# Mutating a nanobody against dynein light chain

The starting design is a nanobody whose CDR3 loop lies between a helix and a strand of its target, dynein light chain, with CDR1 near the strand's end.

Target sequence: MSEELQQESVDITSAALEKFTIEKDIAAQIKKEFDRRHGPTWHVVVGKNFGSYVTHETKHFIYFYVGSLAILIWKS

Starting nanobody: QVQLVESGGGLVQAGGSLKVSCAASGRTFDIRAMAWFRQAPGKEREFVSGILRDGSTNYADSVKGRFTISRDNTKNTVSLQMDSLKPEDTAVYYCAASQIGLIGLRGERYFDYWGQGTQVTVSS

Co-folded model of the target and the binder:
Amino acid sequence: MSEELQQESVDITSAALEKFTIEKDIAAQIKKEFDRRHGPTWHVVVGKNFGSYVTHETKHFIYFYVGSLAILIWKS
Amino acid sequence: QVQLVESGGGLVQAGGSLKVSCAASGRTFDIRAMAWFRQAPGKEREFVSGILRDGSTNYADSVKGRFTISRDNTKNTVSLQMDSLKPEDTAVYYCAASQIGLIGLRGERYFDYWGQGTQVTVSS
Repeated sequence: MSEELQQESVDITSAALEKFTIEKDIAAQIKKEFDRRHGPTWHVVVGKNFGSYVTHETKHFIYFYVGSLAILIWKS
Repeated sequence: QVQLVESGGGLVQAGGSLKVSCAASGRTFDIRAMAWFRQAPGKEREFVSGILRDGSTNYADSVKGRFTISRDNTKNTVSLQMDSLKPEDTAVYYCAASQIGLIGLRGERYFDYWGQGTQVTVSS
């Protein structure tokens, strides 16, 4: 995932965290914004402790933390 | 609250080496990344190197191959080994920490905590 897209992912996530506290609402907001900016179809998981097994487009997958919160974003 | 204290700065001749260190204390549980920035007189503060909790590292192009960032897992300490120093490396070096654990982040806005800086001067 490009450095530009990595920074965008963090910026979109930070904005969502300012508005929402419930993990599913944070994930929904992030997905909505990615679909709007980059076209469908993006998927987002937000939580503190989860496993994942996903198929994604090359260079369209990112996983990072904000404090104790894990953010997973991918396109398929 | 997280407190960052830099140490190890000083005067060194061009071609020489210097190691700077940063100790983090306080509520460090949520810290996911630590980094070094530097600011030369009359210039904006710039990213130098970063390291994630998992050991992943990133370097500014201007320092790749000359600088090595490392982390001491037991003491919440990050160090920057600076080899083959040049006069243009002269700057105040700042330790920074972030709750965001993503190695591609280089902007100051992503770092929540900052030390007071340590001066590194490279003479020709």

Numbering runs sequentially along each chain, without an antibody scheme. Every structure and ranking here comes from computation, and none has been measured.

Binder Gln99 and Gly101 form backbone hydrogen bonds with target Gly67 and Tyr65, while binder Asp30 and Arg32 flank that stretch. Binder Ile100, Leu102, Leu105 and Tyr110 lie against the helix, and Arg106 and Arg109 form salt bridges with target Glu3 and Asp11. All mutations are in the binder, each made on the working design, the best-ranked sequence so far.

## 1. Gly101→Tyr

Gly101→Tyr leaves the ranking about the same. Tyrosine keeps the backbone bond to target Tyr65 and adds packing against it, while binder Gly107 and Tyr110 gain hydrogen bonds to target Gln7. These extra contacts bring no clear benefit, so glycine stays.

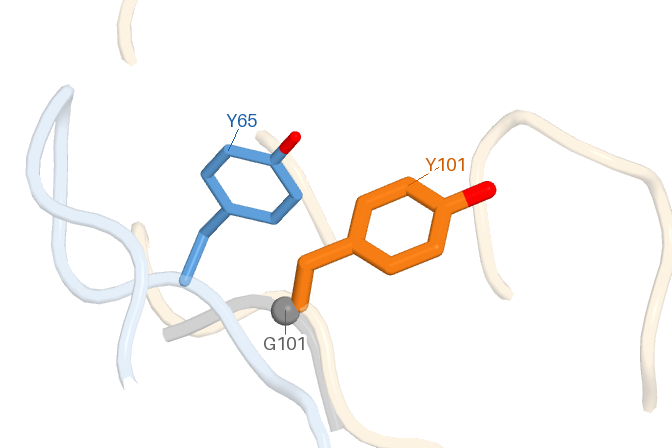
Gly101→Tyr beside target Tyr65, with the old residue gray, the new one orange and the target's blue. Throughout, dashed lines are the polar contacts of just the one model drawn; the text follows the consensus of the predictions, so the two can differ.

## 2. Gly104→His

With Gly104→His, the variant ranks about level and is set aside. The backbone bond to target Gln6 gives way to glancing contact with Glu3 and Gln6. Binder Arg106 loses its salt bridge and Tyr110 its packing on target Asp11, suggesting that these contacts are dispensable here.

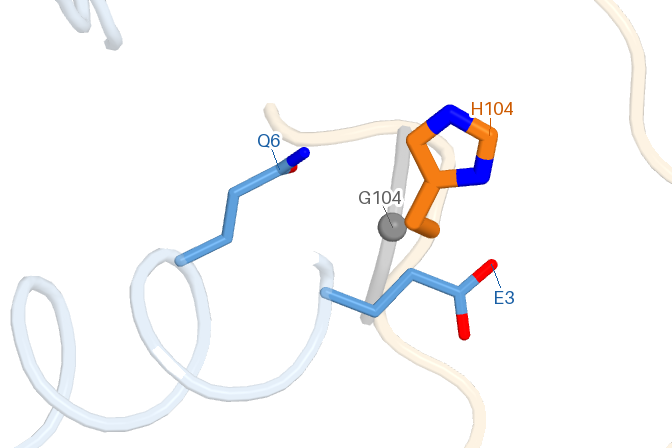
Gly104→His near target Glu3 and Gln6.

## 3. Gly101→Val and Leu105→Glu

Together, Gly101→Val and Leu105→Glu rank far worse and are dropped. No reliable arrangement of the complex emerges. Branched valine may crowd the backbone pairing with target Tyr65, or charged glutamate may suit target Val10 poorly where leucine packed against it. The two effects cannot be separated.

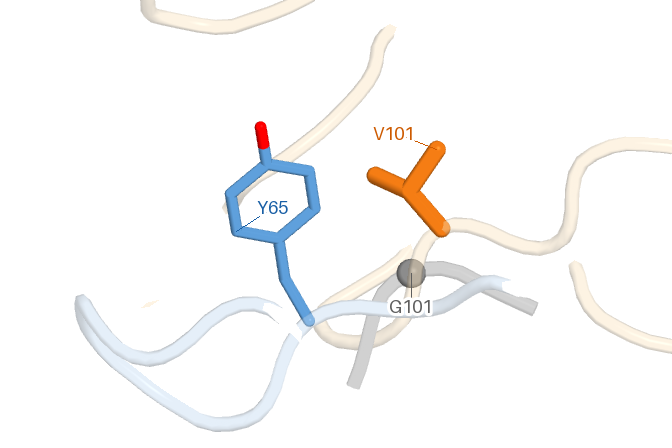
Gly101→Val beside target Tyr65.

## 4. Leu105→Val

Leu105→Val ranks better and enters the working design. Leucine rests on target Gln7 and Val10, whereas the shorter valine keeps only Gln7. A compact hydrophobic side chain may fit more easily beside the helix, though the contacts alone do not explain the gain.

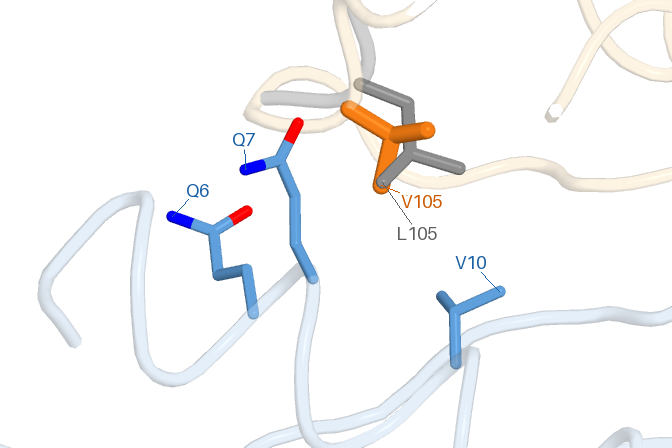
Leu105→Val with target Gln6, Gln7 and Val10.

## 5. Gln99→Glu, Gly104→Leu and Tyr110→Trp

Combining Gln99→Glu, Gly104→Leu and Tyr110→Trp gives a much worse ranking, and none is kept. The binder's placement becomes uncertain. Possible causes include a new charge near target Gly67, lost flexibility beside target Gln6, and a larger ring replacing the tyrosine that hydrogen-bonds to target Asp11.

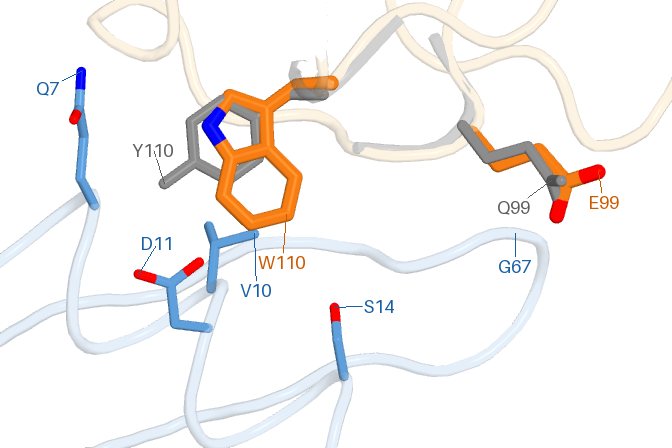
Tyr110→Trp and Gln99→Glu with target Gln7, Val10, Asp11 and Gly67.

## 6. Phe29→Ser, Ala33→Arg and Gln99→Val

The variant carrying Phe29→Ser, Ala33→Arg and Gln99→Val ranks better, and all three carry forward. Positions 29 and 33 have no lasting target contact before or after. Val99 preserves the backbone bond to target Gly67, and binder Val105 gains packing on target Gln6. The benefit may come through loop shape, but no single mutation can be credited.

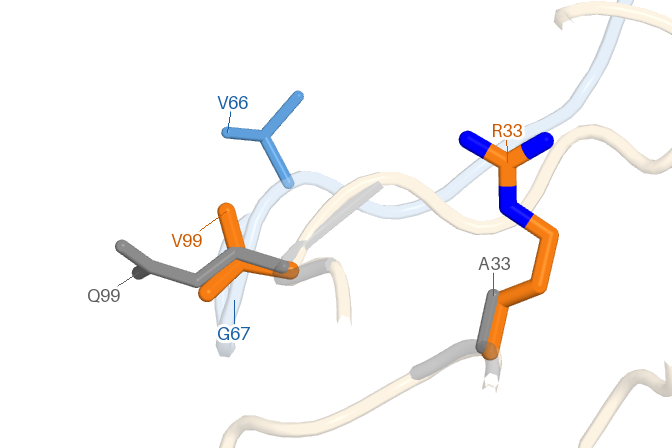
Gln99→Val and Ala33→Arg with target Val66 and Gly67.

## 7. Val99→Asp, Val105→Leu and Tyr110→Phe

Val99→Asp, Val105→Leu and Tyr110→Phe rank worse as a set and are discarded. Asp99 loses the backbone bond to target Gly67, Leu105 trades target Gln6 for Val10, and Phe110 lacks the hydroxyl that bonded to target Asp11.

Binder Arg32 and Gly101 also lose their hydrogen bonds, and Asp30 its packing. New hydrogen bonds to target Glu3 and Gln7 apparently fail to offset this loosening along the strand.

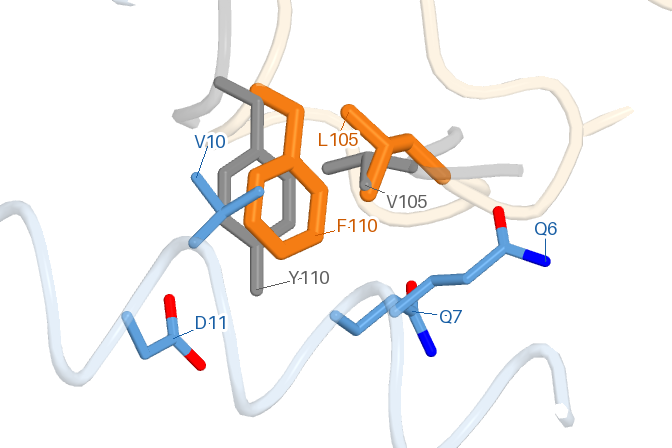
Tyr110→Phe and Val105→Leu with target Gln6, Gln7, Val10 and Asp11.

## 8. Arg109→Lys

Arg109→Lys makes little difference to the ranking, so arginine remains. Lysine keeps the positive charge but loses the salt bridge with target Asp11 and finds no stable partner. That bridge therefore seems to contribute little.

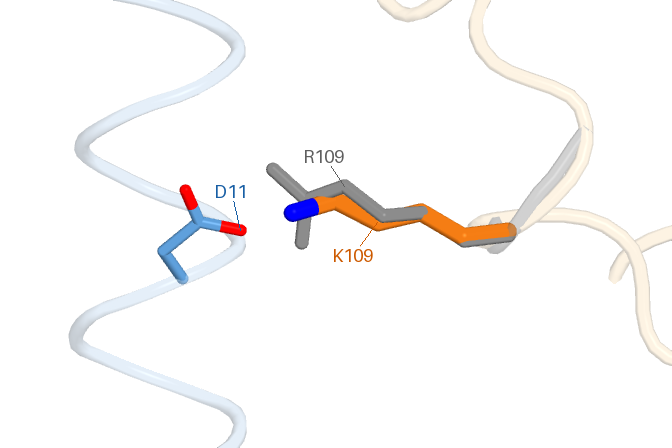
Arg109→Lys near target Asp11.

## 9. Arg32→Leu, Leu102→Tyr and Val105→His

With Arg32→Leu, Leu102→Tyr and Val105→His, the variant ranks far worse and is rejected. It cannot be placed with confidence, so explanations are tentative. Leucine's side chain cannot replace arginine's hydrogen bond to target Gly67, and the new rings may crowd the surface formed by target Gln6, Gln7 and Phe64.

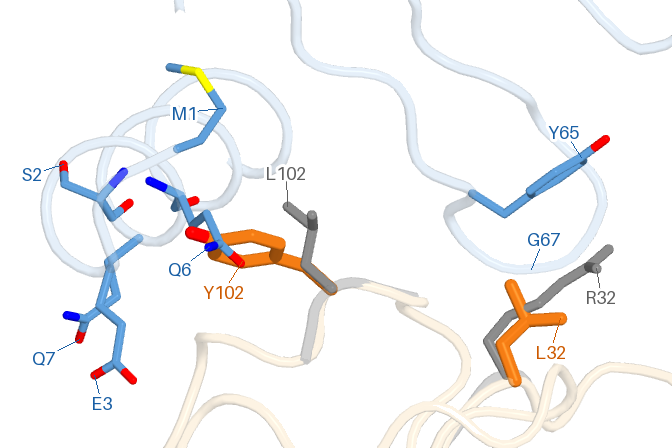
Leu102→Tyr and Arg32→Leu, laid onto the earlier design's pose, near target Glu3, Gln6, Tyr65 and Gly67.

## 10. Leu102→Ile, Val105→Ser and Arg106→Lys

Leu102→Ile, Val105→Ser and Arg106→Lys rank worse, leaving the working design unchanged. Ile102 keeps target Gln6 and Phe64 and adds Val10. Ser105, however, only grazes the helix, and Lys106 retains the salt bridge to target Glu3 without arginine's packing. Reduced packing may explain the drop, though isoleucine's different branching could also matter.

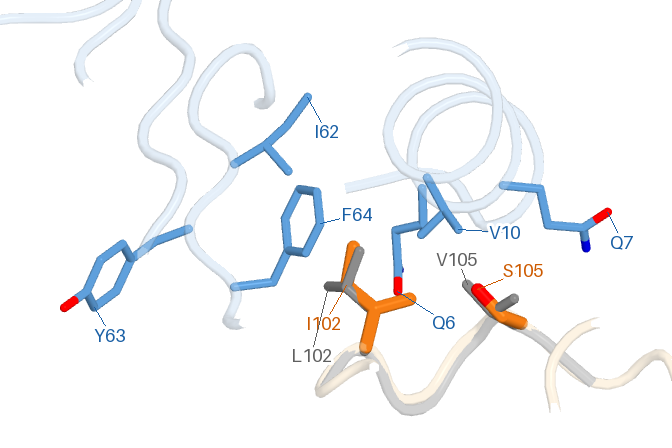
Leu102→Ile and Val105→Ser with target Gln6, Gln7, Val10 and Phe64.

## 11. Asp30→Thr, Ile100→Ser and Leu102→Ile

The combination of Asp30→Thr, Ile100→Ser and Leu102→Ile ranks much worse and is not retained. There is no trustworthy pose to inspect. Small, polar serine plausibly removes hydrophobic cover from target Val10, but the other mutations, beside target Gly67 and Phe64, may contribute.

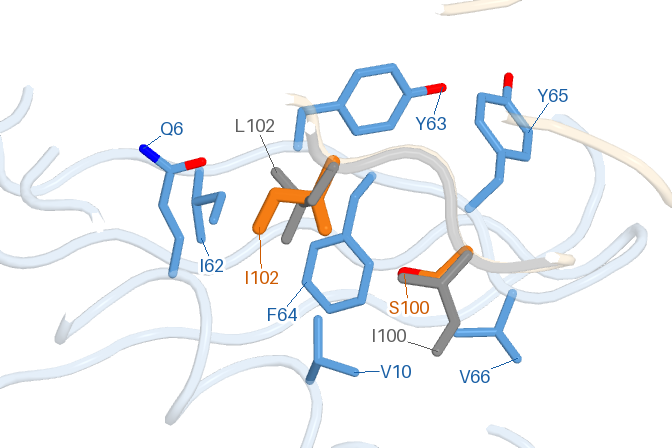
Leu102→Ile and Ile100→Ser with target Gln6, Val10, Phe64 and Val66.

## 12. Gly104→Lys

Gly104→Lys ranks worse, so glycine stays. Lysine lies against target Gln6 but loses the backbone bond to it, and binder Arg106 loses its bridge to target Glu3. Histidine caused similar losses without penalty in the starting design, so they are an incomplete explanation. A positive charge close to Arg106 may add a cost.

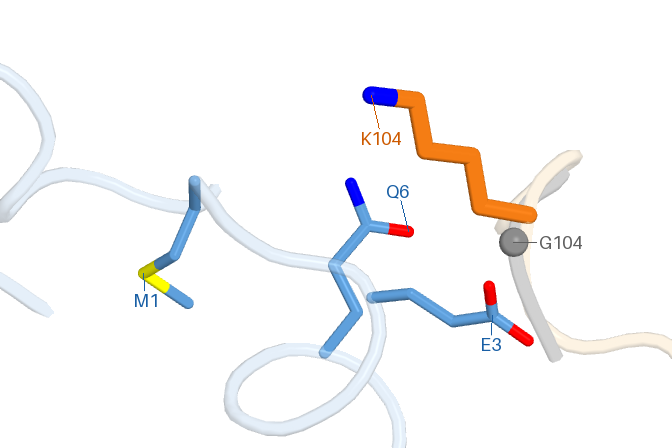
Gly104→Lys near target Met1, Glu3 and Gln6.

## 13. Arg32→Leu and Arg106→Lys

Pairing Arg32→Leu with Arg106→Lys yields a worse ranking, and neither is adopted. Leu32 contacts target Tyr65 and Gly67 but gives up the hydrogen bond to Gly67's backbone. Lys106 again keeps the salt bridge while losing packing on target Glu3. Either loss could matter.

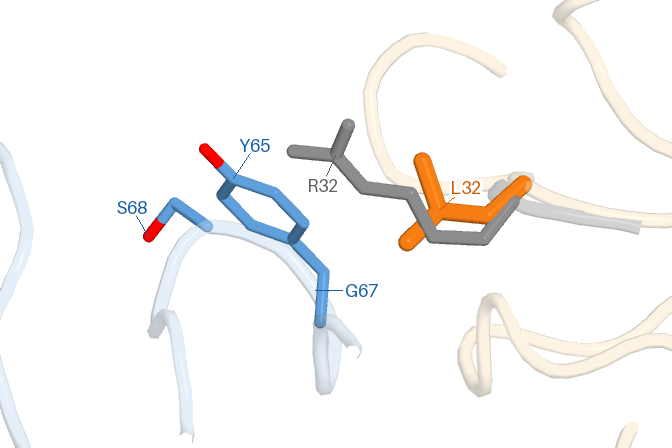
Arg32→Leu beside target Tyr65, Gly67 and Ser68.

## 14. Gly101→Trp

Gly101→Trp ranks far worse and is dropped. Where glycine paired with target Tyr65's backbone, there is now no dependable model of the interface. Tyrosine was tolerated in the starting design, so glycine is not strictly required. Tryptophan's larger double ring may exceed the available room.

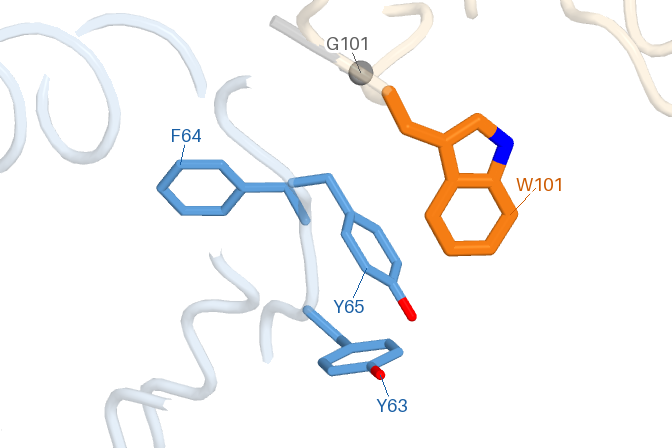
Gly101→Trp with target Tyr63, Phe64 and Tyr65.

## 15. Arg32→Tyr

The Arg32→Tyr variant ranks worse, and arginine is retained. Tyrosine preserves both the contact with target Tyr65 and the hydrogen bond to target Gly67, and even adds packing there. The contacts do not explain the decline, though arginine's charge or flexibility may be useful.

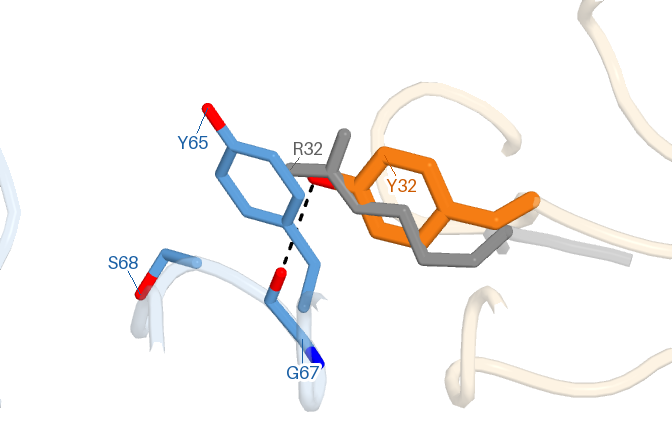
Arg32→Tyr beside target Tyr65, Gly67 and Ser68.

## 16. Ile100→Trp and Ile103→Thr

With Ile100→Trp and Ile103→Thr, the variant ranks better and becomes the working design. Ile100 rests only on target Val10, whereas tryptophan spans the target's helix (Val10, Thr13, Ser14) and strand (Phe64, Val66). Position 103 merely brushes target Gln6 before and after, and binder Tyr110 loses its packing on target Asp11.

A broad ring filling this largely hydrophobic groove is a plausible explanation, although neither mutation is tested alone.

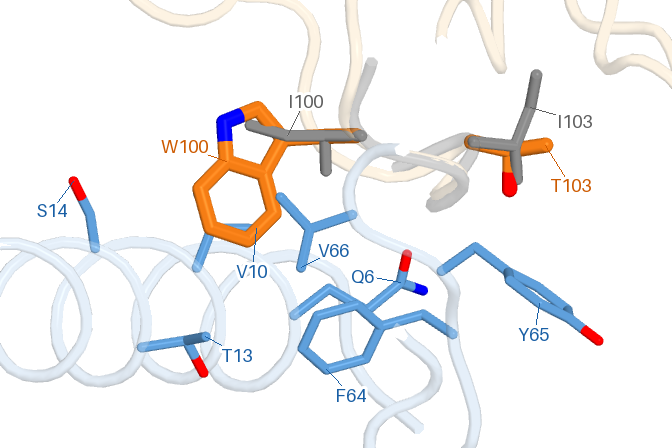
Ile100→Trp and Ile103→Thr with target Gln6, Val10, Thr13, Ser14, Phe64 and Val66.

## 17. Val99→Thr

Val99→Thr ranks worse, so valine stays. The backbone bond to target Gly67 survives, leaving no contact change to explain the result. Threonine swaps a methyl group for a hydroxyl, so a nonpolar side chain may support this part of the loop better.

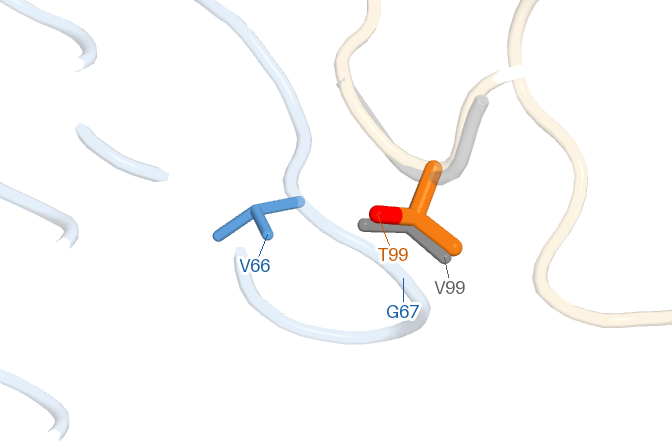
Val99→Thr near target Val66 and Gly67.

## The resulting design and what the target wants

Variant 16 is the best overall and ranks far better than the start, with a confidently predicted interface. It carries Phe29→Ser, Ala33→Arg, Gln99→Val, Ile100→Trp, Ile103→Thr and Leu105→Val.

Final nanobody: QVQLVESGGGLVQAGGSLKVSCAASGRTSDIRRMAWFRQAPGKEREFVSGILRDGSTNYADSVKGRFTISRDNTKNTVSLQMDSLKPEDTAVYYCAASVWGLTGVRGERYFDYWGQGTQVTVSS

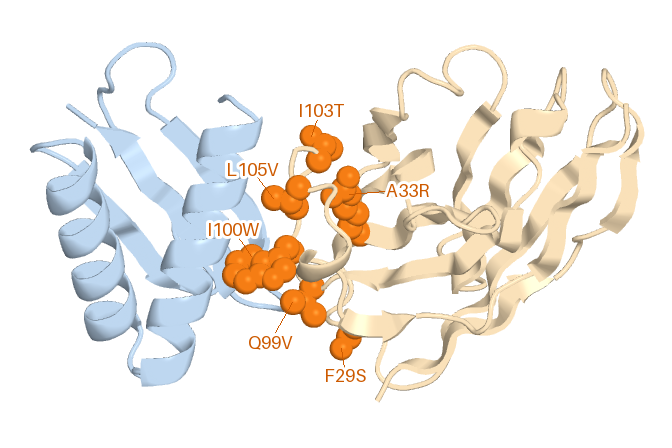
The final complex, with the target pale blue, the binder pale orange and side chains that differ from the start as orange spheres.

The predictions favor a binder that pairs its backbone at positions 99 and 101 with target Gly67 and Tyr65, and covers the groove between helix and strand with hydrophobic side chains. In the favored binder, that means nonpolar valine at 99, broad tryptophan at 100, leucine at 102 against target Gln6, Ile62 and Phe64, and compact valine at 105.

Around this core, they favor binder Arg32 bonding to target Gly67 and Gly104 approaching the helix. Binder Arg106 pairs with target Glu3 and Tyr110 covers target Gln7 and Val10, though neither is mutated alone. Contacts with target Asp11 appear optional and are absent from the final interface.

The predictions disfavor tryptophan at 101, lysine at 104, threonine at 99 and tyrosine at 32. Less certainly, since the mutations come in groups, they also disfavor acids at 99, serine at 100 and polar residues at 105. Extra contacts alone do not ensure stronger predicted binding.